Questions on a binder for a viral tail terminator

The target is a tail terminator protein from Actinomycetes, and the sequence shown may be only one domain of it. The site poses a mixed chemical problem. Its strands present a greasy surface made of the target's Trp99, Val101, Leu102 and Leu104, and a nearby loop adds Leu54, Pro55 and Tyr56. Set among these are groups that want polar or charged partners: Ser91, Glu130, His132 and, in a loop, His87. Exposed backbone offers further hydrogen bonds. A binder must cover the greasy parts without stranding a charge there, and still answer the polar ones.

Target sequence: MTLLEEFARLLQEFGLGSYQPAGGGTIVLAVPPATPDAVLVLTRAAGLDADSTLPYDTPTVQVRVRGAVKDAVGAEGTAQAVYDALHGLGSRALPGGTWLVLGLATGGGPVYAGRDSADRDQWDVSFRMELHRPVGNRR

The binder is an 83-residue minibinder that lays four strands and a loop against this site. In the starting model, its Phe26 and Tyr28 cover much of the greasy surface, while Asn40, His53 and Asn59 supply hydrogen bonds.

Starting binder sequence: MELKFIIQKSKELKVYKGGELVVHSFVYAKDDKGNVLIINIKKYEDSESARVHLIDKDNKPLDIEVDLEIEEDIIEAKVKILN

A model of the two together, with the target as the first chain:
Amino acid sequence: MTLLEEFARLLQEFGLGSYQPAGGGTIVLAVPPATPDAVLVLTRAAGLDADSTLPYDTPTVQVRVRGAVKDAVGAEGTAQAVYDALHGLGSRALPGGTWLVLGLATGGGPVYAGRDSADRDQWDVSFRMELHRPVGNRR
Amino acid sequence: MELKFIIQKSKELKVYKGGELVVHSFVYAKDDKGNVLIINIKKYEDSESARVHLIDKDNKPLDIEVDLEIEEDIIEAKVKILN
């Protein structure tokens, strides 16, 4: 299970959408689908370099919230809900066995990311995730 | 039992919530046996709350009662494992 899959399943557990590994859910990894209109798109971005002996990683996880057509209030509301669910979340196991030590939103929370050509508003919520993952050479 | 942890990572953030300053912090510490101690603290004006987890070398959380003494980067922990 990848890290983004762990967060997709976590967001589903919080009632913020559905993740389906075969596709067709409202929580998707990396690539925004043509449909459905309202989705959460998870990406992983650069974090901090990790020590070679400490099983502690600090990646950035970004959630792009895309709203329904011409539903600006709904898009912002969902972005706020994602922020509220993950900001300050910590000291728990993730669905794949990674430990979330602490998740903190960056950039002050949800950031408007524009309206696409189908009139769907987009918001980004980015998190610095503090993770304990004792695998491989750092176990 | 008694365990000695060395703090490896810690962070303190000042966050305003409803006009109140909240200090949110965490400690990630490791002992010489592969155990990890994770402490998350939220400190409000009139109160504080803490969550403590002890994770063993096999990445398994232990159900515990713990008494912690912290000085600089050293945590002395008196741990009782619950079954």

Every structure and every verdict on binding below is computed, not measured in a laboratory. Each round mutates the running best and is compared with it.

Problem: The first round makes two mutations in the starting binder, Leu13→Ile on strand 1 and Val36→Ser on strand 3. Do they reduce the binder's affinity for the target?

Solution: Yes, predicted affinity seems to decrease sharply, and the starting design remains the running best. Before the change, the binder's Leu13 rests against the target's Leu104 and its Val36 against the target's His132. The variant's complex is not modelled with confidence, so its new contacts can't be read. The two mutations arrive together, and nothing here says which one does the harm.

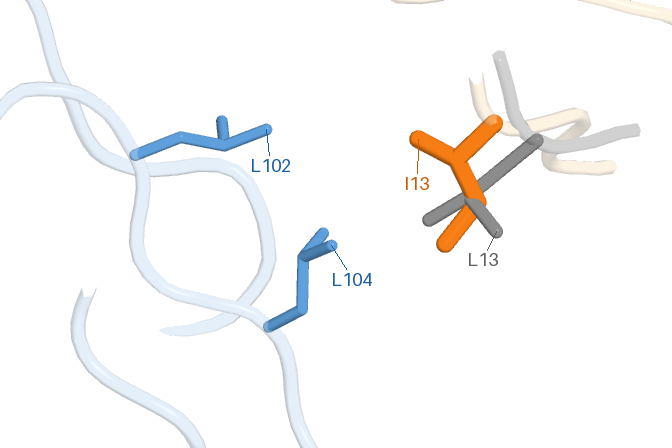
Close-up of Leu13→Ile, with the old side chain in gray, the new one in orange and the target's Leu102 and Leu104 in blue. These views use one predicted model apiece and draw its polar contacts as dashes; the text follows the consensus of the predictions, so the two can differ.

Problem: The next round pairs Phe26→Val on strand 2 with Arg51→Leu on strand 4. How would you characterise their impact on the bound state?

Solution: The bound state is predicted to be stabilised, and both mutations are carried forward. Phe26 touches the target's Tyr56, Val101, Leu102 and Glu130, whereas Val26 keeps only Leu102. Arg51 lies against the target's Ser91, and Leu51 moves to Gly90. Elsewhere, the binder's Lys11 gains a salt bridge with the target's Glu130. Arg51 has no acidic partner in the model, so shedding its charge may help, but the pair can't be separated.

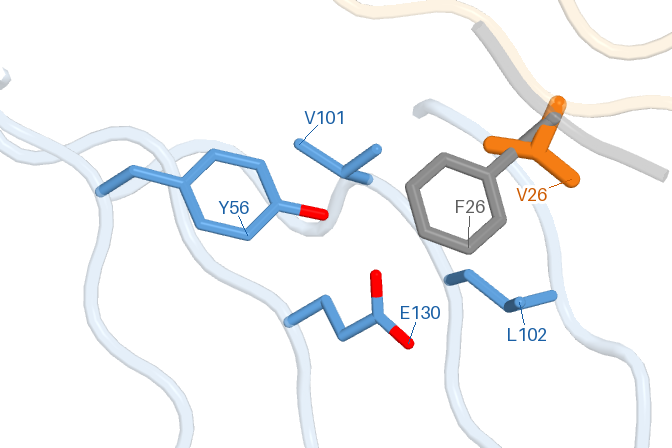
Close-up of Phe26→Val, with the target's Tyr56, Val101, Leu102 and Glu130.

Problem: I'm deciding whether to order the His53→Ser variant of this binder, changed on strand 4. Does it bind the target better or worse than the running best?

Solution: Worse; predicted binding drops a long way, and His53 stays. His53 hydrogen-bonds to the target's Ser91 and lies against its Trp99. Ser53 still meets Trp99 but loses Ser91 altogether. Serine is much smaller and has no ring, which probably leaves Trp99 poorly covered. A few contacts appear elsewhere, including Lys11 with Glu130, but they don't make up for it in the prediction.

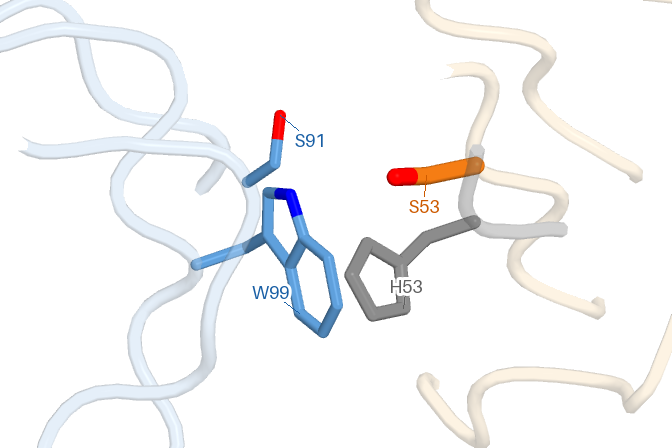
Close-up of His53→Ser, with the target's Ser91 and Trp99.

Problem: Three mutations come together: Leu13→Ala and Lys17→Arg on strand 1, and Val26→Phe on strand 2, which restores the starting residue there. Do they reduce the binder's affinity for the target?

Solution: No, predicted affinity seems to increase, and all three are carried forward. Ala13 still reaches the target's Leu104. Lys17 has no steady contact, while Arg17 makes a light one with the target's His87. Phe26 again covers Tyr56, Val101, Leu102 and Glu130, where Val26 met Leu102 alone. The wide aromatic ring plausibly contributes, though the round doesn't isolate it from the other two mutations.

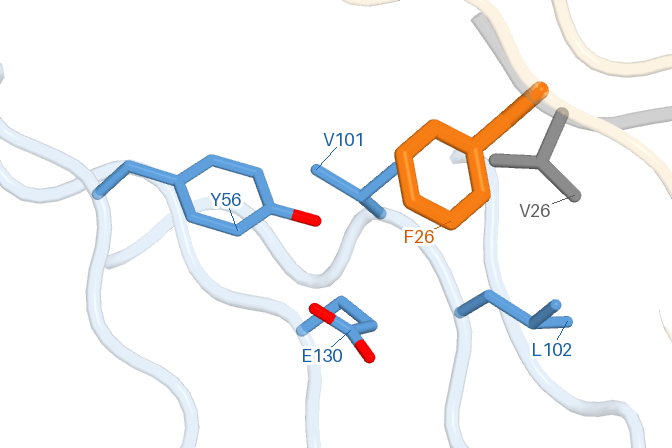
Close-up of Val26→Phe, with the target's Tyr56, Val101, Leu102 and Glu130.

Problem: Now Arg17→Trp is tried alone on strand 1. How would you characterise its impact on the bound state?

Solution: The bound state is predicted to be strongly destabilised, so Arg17 stays. Both side chains make only a light contact with the target's His87, so the local contacts differ little. Elsewhere, the binder's His24 loses its contact with the target's Leu102, and Leu51 gains one with Ser91. Tryptophan swaps a flexible positive charge for a bulky neutral ring, which may fit poorly here, but the contacts alone don't account for so large a drop.

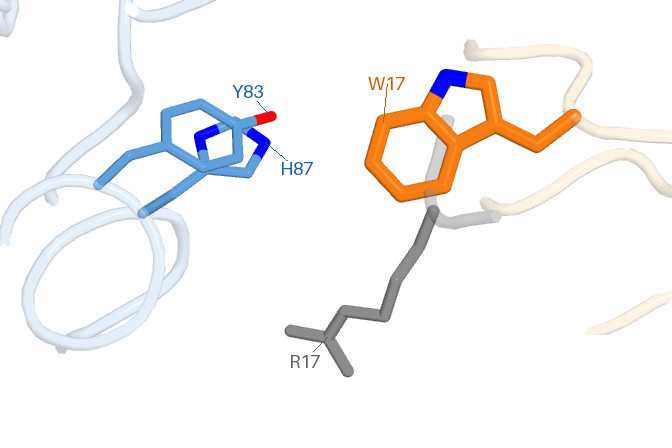
Close-up of Arg17→Trp, with the old binder laid onto the new pose and the target's Tyr83 and His87 drawn.

Problem: I'm deciding whether to order the Pro61→Val variant, changed in the binder's loop. Does it bind the target better or worse than the running best?

Solution: Better; predicted binding improves, and Val61 is carried forward. Before and after, residue 61 rests on the target's Trp99, so its own contact doesn't explain the gain. The new model also shows Arg17 hydrogen-bonding to the backbone of the target's Asp84, and Tyr28 to the backbone of its Pro55. Whether the mutation causes those changes is unclear.

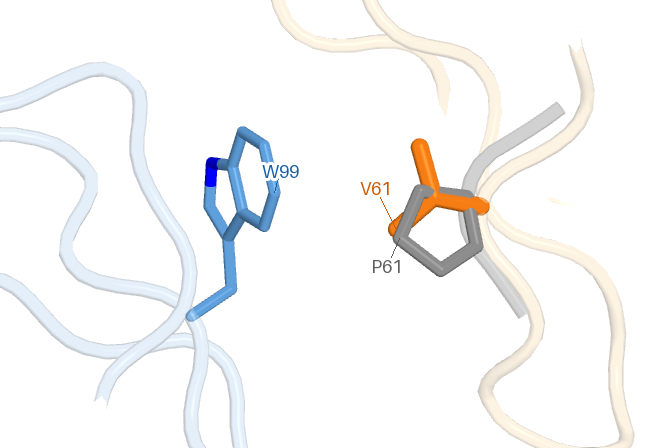
Close-up of Pro61→Val, with the target's Trp99.

Problem: This round combines Lys9→Arg on strand 1 with Phe26→Leu on strand 2. Do they reduce the binder's affinity for the target?

Solution: Yes, predicted affinity seems to decrease sharply, and neither mutation is kept. Arg9 holds the same neighbours as Lys9, the target's Leu54 and Tyr56. Leu26 keeps Val101, Leu102 and Glu130 but gives up Tyr56. Hydrogen bonds from Arg17 to the backbone of His87, and from Tyr28 to the backbone of Pro55, also vanish. Leucine lacks the aromatic ring that met Tyr56, a likely weakness, but this round alone can't assign the blame.

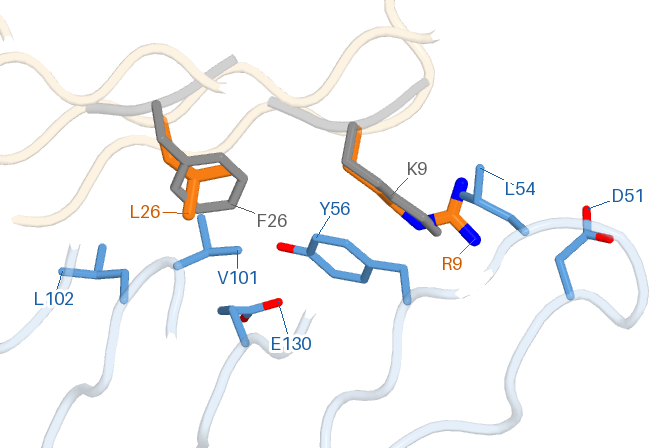
Close-up of Phe26→Leu and Lys9→Arg, with the target's Asp51, Leu54, Tyr56, Val101, Leu102 and Glu130.

Problem: Tyr28→Thr is a single mutation on strand 2. How would you characterise its impact on the bound state?

Solution: The bound state is predicted to be strongly destabilised, and Tyr28 stays. Tyr28 touches the target's Leu54, Tyr56 and His132, and hydrogen-bonds both to His132 and to the backbone of Pro55. With Thr28 the complex is no longer modelled confidently, so no replacement contacts can be claimed. Threonine keeps a hydroxyl but loses the large ring, and is probably too small to do both jobs.

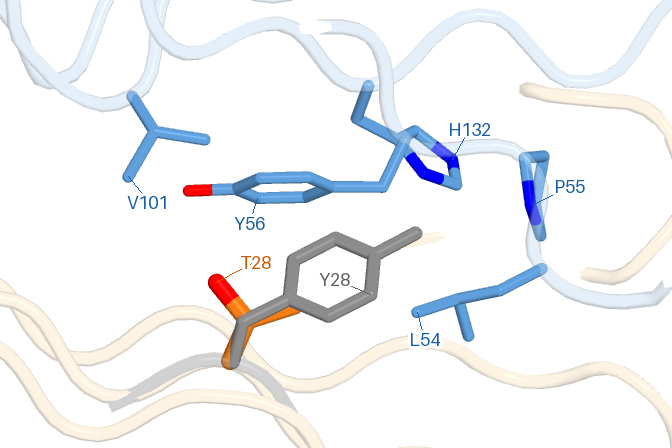
Close-up of Tyr28→Thr, with the variant laid onto the earlier design's pose and the target's Leu54, Pro55, Tyr56, Val101 and His132 drawn.

Problem: I'm deciding whether to order a triple variant: Lys11→Gln on strand 1, Asn40→Gly on strand 3 and Asn59→Arg in the loop. Does it bind the target better or worse than the running best?

Solution: Worse; predicted binding drops heavily, and all three are dropped. Lys11 forms a salt bridge with the target's Glu130. Asn40 hydrogen-bonds to Ser91 and to the backbone of Val101. Asn59 hydrogen-bonds to the backbone of Gly97 and touches Pro134. The variant's pose is too uncertain to show what survives. Glutamine has no charge and glycine no side chain, so lost polar partners are a plausible cause, but the three can't be told apart.

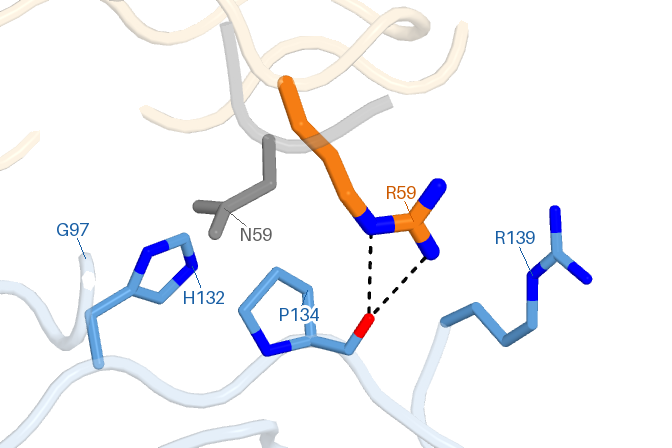
Close-up of Asn59→Arg, with the target's Gly97, His132, Pro134 and Arg139.

Problem: Ala13→Asp is tried alone on strand 1. Does it reduce the binder's affinity for the target?

Solution: Yes, predicted affinity seems to decrease, and Ala13 stays. Both residues sit against the target's Leu104. The likely trouble is that aspartate places a negative charge beside a greasy side chain. Arg17, on the same strand, also loses its hydrogen bonds to the backbone of the target's Asp84 and His87.

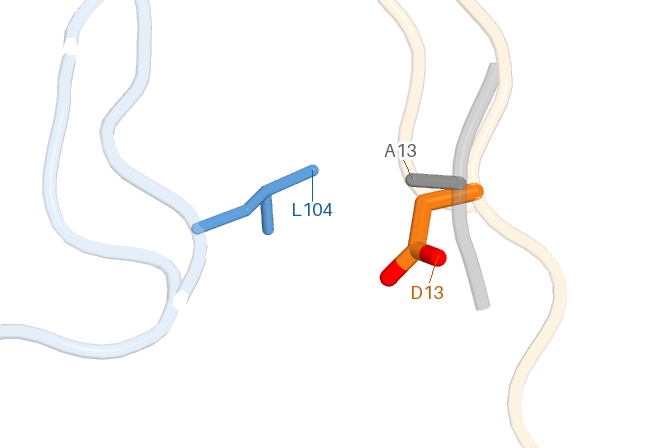
Close-up of Ala13→Asp, with the target's Leu104.

Problem: Another triple variant carries Gln8→Met on strand 1, Tyr28→His on strand 2 and Asn40→Thr on strand 3. How would you characterise the impact on the bound state?

Solution: The bound state is predicted to be strongly destabilised, and none of the three is kept. Gln8 lies on the target's Leu54. Tyr28 spans Leu54, Tyr56 and His132 with its two hydrogen bonds, and Asn40 bonds to Ser91 and to the backbone of Val101. The new complex can't be modelled with confidence. Histidine is aromatic but smaller than tyrosine, so it may cover less of the surface; still, the share of each mutation is unknown.

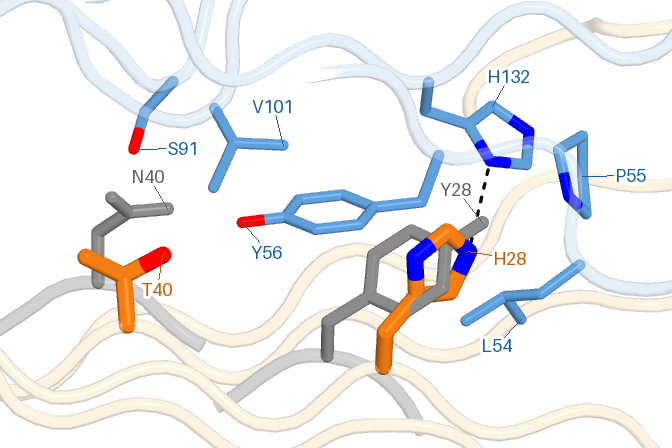
Close-up of Tyr28→His and Asn40→Thr, with the target's Leu54, Pro55, Tyr56, Ser91, Val101 and His132.

Problem: I'm deciding whether to order the variant with Arg17→Lys on strand 1, His24→Glu on strand 2 and His53→Tyr on strand 4. Does it bind the target better or worse than the running best?

Solution: Worse; predicted binding drops, and the running best is unchanged. Arg17's hydrogen bonds to the backbone of Asp84 and His87 give way to Lys17's slight contact with His87 and Gly88. His24 sits firmly against Gly88 and Leu102, while Glu24 only grazes them. Tyr53 keeps Trp99 and adds Ser91. A negative charge near Leu102 may be unwelcome, but the mutations aren't separated.

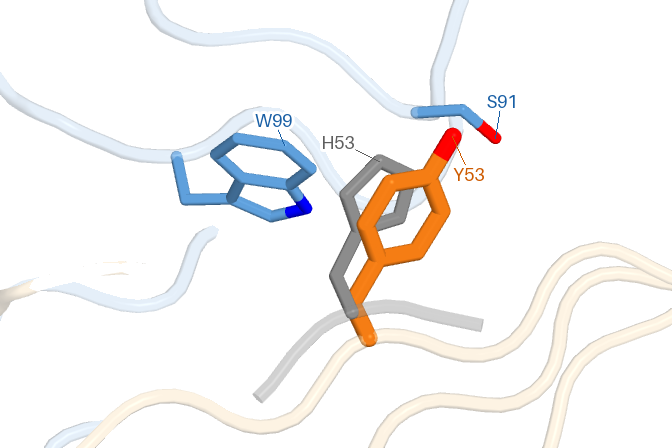
Close-up of His53→Tyr, with the target's Ser91 and Trp99.

Problem: Lys9→Arg on strand 1 returns, this time by itself. Does it reduce the binder's affinity for the target?

Solution: No, predicted affinity seems steady, and Lys9 stays in the running best. Either residue rests on the target's Leu54 and Tyr56, and both are long and positively charged, which probably explains the tie. The result also reflects on the earlier pairing with Phe26→Leu: since Arg9 alone costs little, most of that predicted loss likely comes from Leu26.

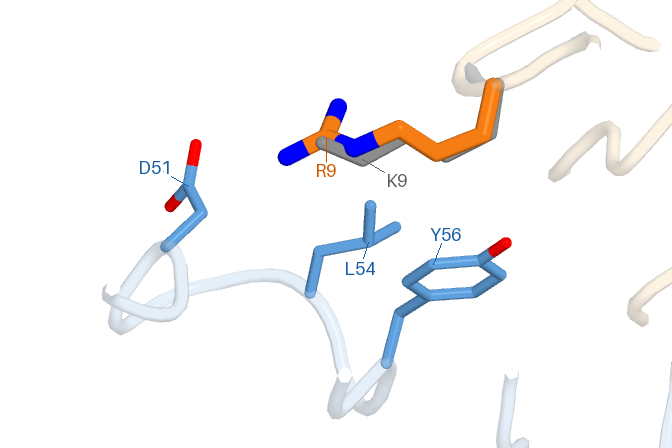
Close-up of Lys9→Arg, with the target's Asp51, Leu54 and Tyr56.

Problem: His53→Leu is a single mutation on strand 4. How would you characterise its impact on the bound state?

Solution: The bound state is predicted to be strongly destabilised, and His53 stays. In this model His53 touches Trp99. Leu53 keeps that contact and even adds the target's Ser91, as does the binder's Leu51. Counting neighbours therefore doesn't explain the fall. What leucine lacks is histidine's polar aromatic ring, and that may be what this spot beside Trp99 needs.

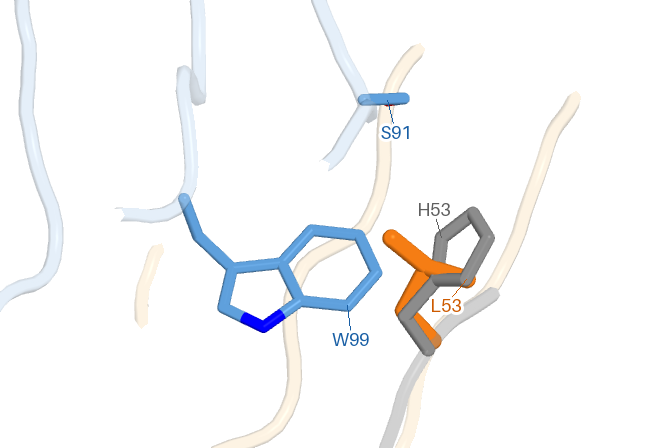
Close-up of His53→Leu, with the target's Ser91 and Trp99.

Problem: I'm deciding whether to order the variant with Lys9→Asn and Arg17→Ala, both on strand 1. Does it bind the target better or worse than the running best?

Solution: Worse; predicted binding drops, and both mutations are set aside. Asn9 keeps Tyr56 but loses Leu54. Ala17 has no steady contact, where Arg17 had hydrogen bonds to the backbone of Asp84 and His87. Tyr28 also loses its bond to the backbone of Pro55. Both new residues are shorter and uncharged, so they probably reach less of the target, though their effects can't be divided.

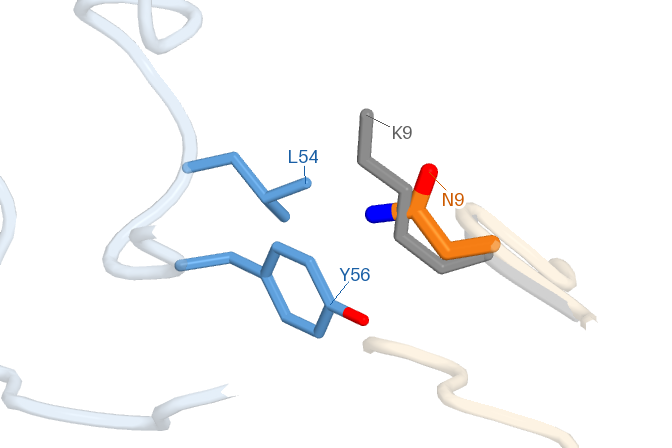
Close-up of Lys9→Asn, with the target's Leu54 and Tyr56.

Problem: Gln8→Ile and Ala13→Val, both on strand 1, are made together. Do they reduce the binder's affinity for the target?

Solution: Yes, predicted affinity seems to decrease sharply, and neither is kept. Ile8 still meets the target's Leu54, and Val13 still meets Leu104. The recorded losses lie elsewhere: Arg17's two backbone hydrogen bonds and His24's contact with Leu102. Why two modest greasy substitutions should cost so much isn't clear from these contacts.

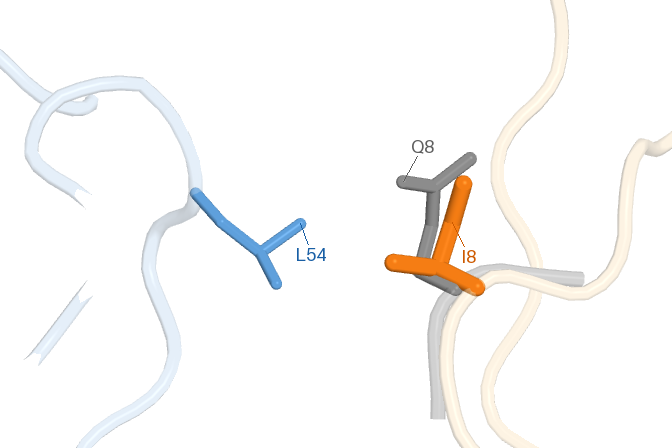
Close-up of Gln8→Ile, with the target's Leu54.

Problem: Three mutations are combined: Lys30→Arg on strand 2, Val36→Thr on strand 3 and Asn59→His in the loop. How would you characterise their impact on the bound state?

Solution: The bound state is predicted to be essentially unaltered, and the running best stands. Lys30 hydrogen-bonds to the backbone of the target's Thr53; Arg30 instead touches Leu54 and Pro55 and bonds to the backbone of Arg139. Thr36 stays on His132. His59 trades a bond to Gly97's backbone for one to Pro134's. Each replacement finds a partner, which may be why the total holds level, though opposing effects could also cancel.

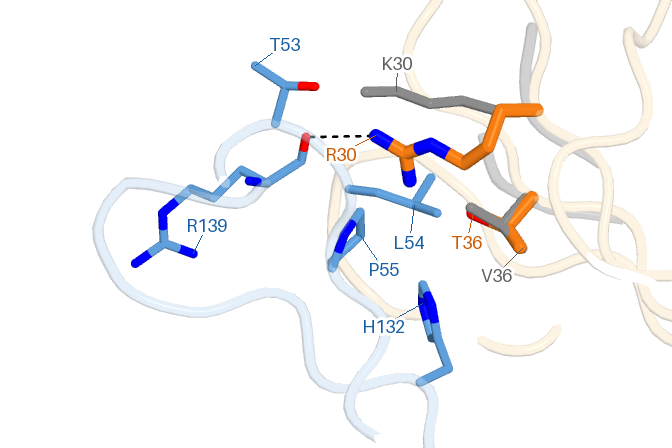
Close-up of Lys30→Arg and Val36→Thr, with the target's Thr53, Leu54, Pro55, His132 and Arg139.

Problem: I'm deciding whether to order the variant with Gln8→Glu on strand 1 and Val36→Leu and Ile38→Gly on strand 3. Does it bind the target better or worse than the running best?

Solution: Worse; predicted binding drops steeply, and all three are rejected. Gln8 covers Leu54, Val36 covers His132, and Ile38 covers Trp99 and Val101. The variant's complex isn't confidently placed. Glycine has no side chain to cover Trp99 and Val101, a plausible part of the loss, but the round doesn't isolate it.

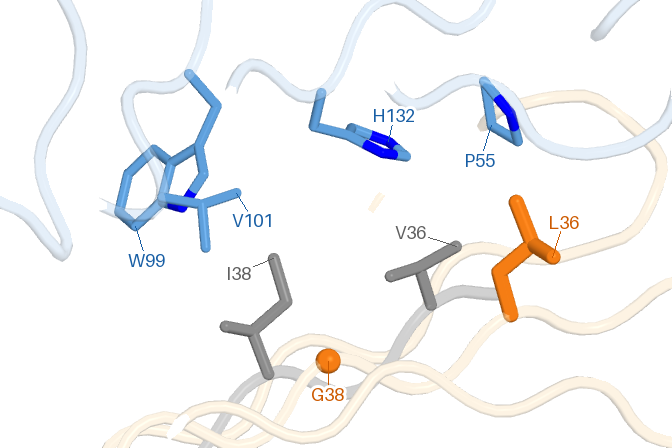
Close-up of Val36→Leu and Ile38→Gly, with the target's Pro55, Trp99, Val101 and His132.

Problem: Val36→Ile is made alone on strand 3. Does it reduce the binder's affinity for the target?

Solution: No, predicted affinity seems steady, and Val36 stays. Both residues rest on the target's His132, and they are similar in size and greasiness, which likely explains the tie. Three hydrogen bonds disappear from the model: Arg17 to Asp84's backbone, Tyr28 to Pro55's and Asn59's to Gly97's. The prediction barely responds, so none of these bonds looks decisive by itself.

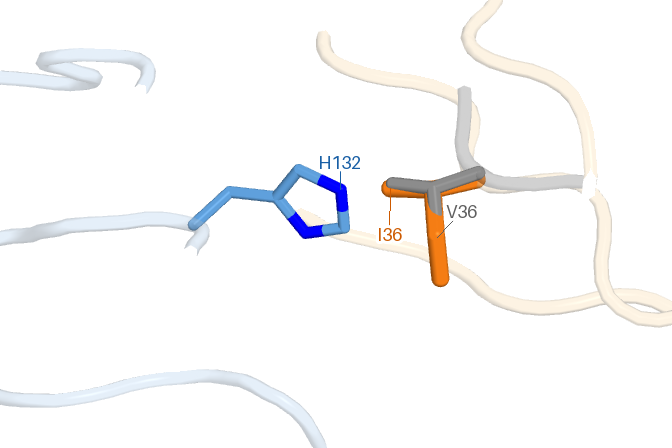
Close-up of Val36→Ile, with the target's His132.

The running best is now the overall best. It differs from the starting binder by Leu13→Ala, Lys17→Arg, Arg51→Leu and Pro61→Val, with Phe26 back in place. It is predicted to bind far better than the start, and its interface is modelled with confidence.

Final binder sequence: MELKFIIQKSKEAKVYRGGELVVHSFVYAKDDKGNVLIINIKKYEDSESALVHLIDKDNKVLDIEVDLEIEEDIIEAKVKILN

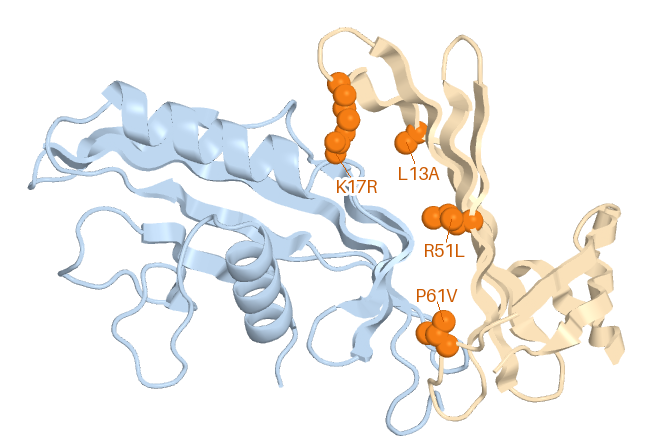
The whole final complex, with the target in pale blue, the binder in pale orange and the side chains that differ from the start as orange spheres.

What does this target want from a binder? The predictions favor a large aromatic ring with a polar group at position 28, facing the target's Leu54, Tyr56 and His132; threonine alone is costly there. They favor histidine at 53, beside Trp99, since serine and leucine each fail badly alone. Phenylalanine at 26 looks better than leucine over Tyr56, Val101 and Leu102, although valine appeared in one improved pair.

On strand 1, a small uncharged residue suits position 13, by Leu104, and aspartate should be avoided. Position 9 accepts either long positive residue. Arginine is the safest choice at 17, where tryptophan alone is harmful; lysine and alanine also accompany losses, but only in combinations. In the loop, valine at 61 is predicted to improve on proline. Position 36 tolerates valine or isoleucine against His132.

Other lessons carry more doubt because the mutations came in groups. It seems prudent to keep Lys11 opposite Glu130, Asn40 by Ser91, and Ile38 over Trp99 and Val101, and to leave Gln8 alone. Leucine at 51 belongs to an improved pair. Above all, the predictions advise against judging a mutation by whether it keeps its neighbours: several that did so still scored poorly, so size, charge and ring character deserve equal attention.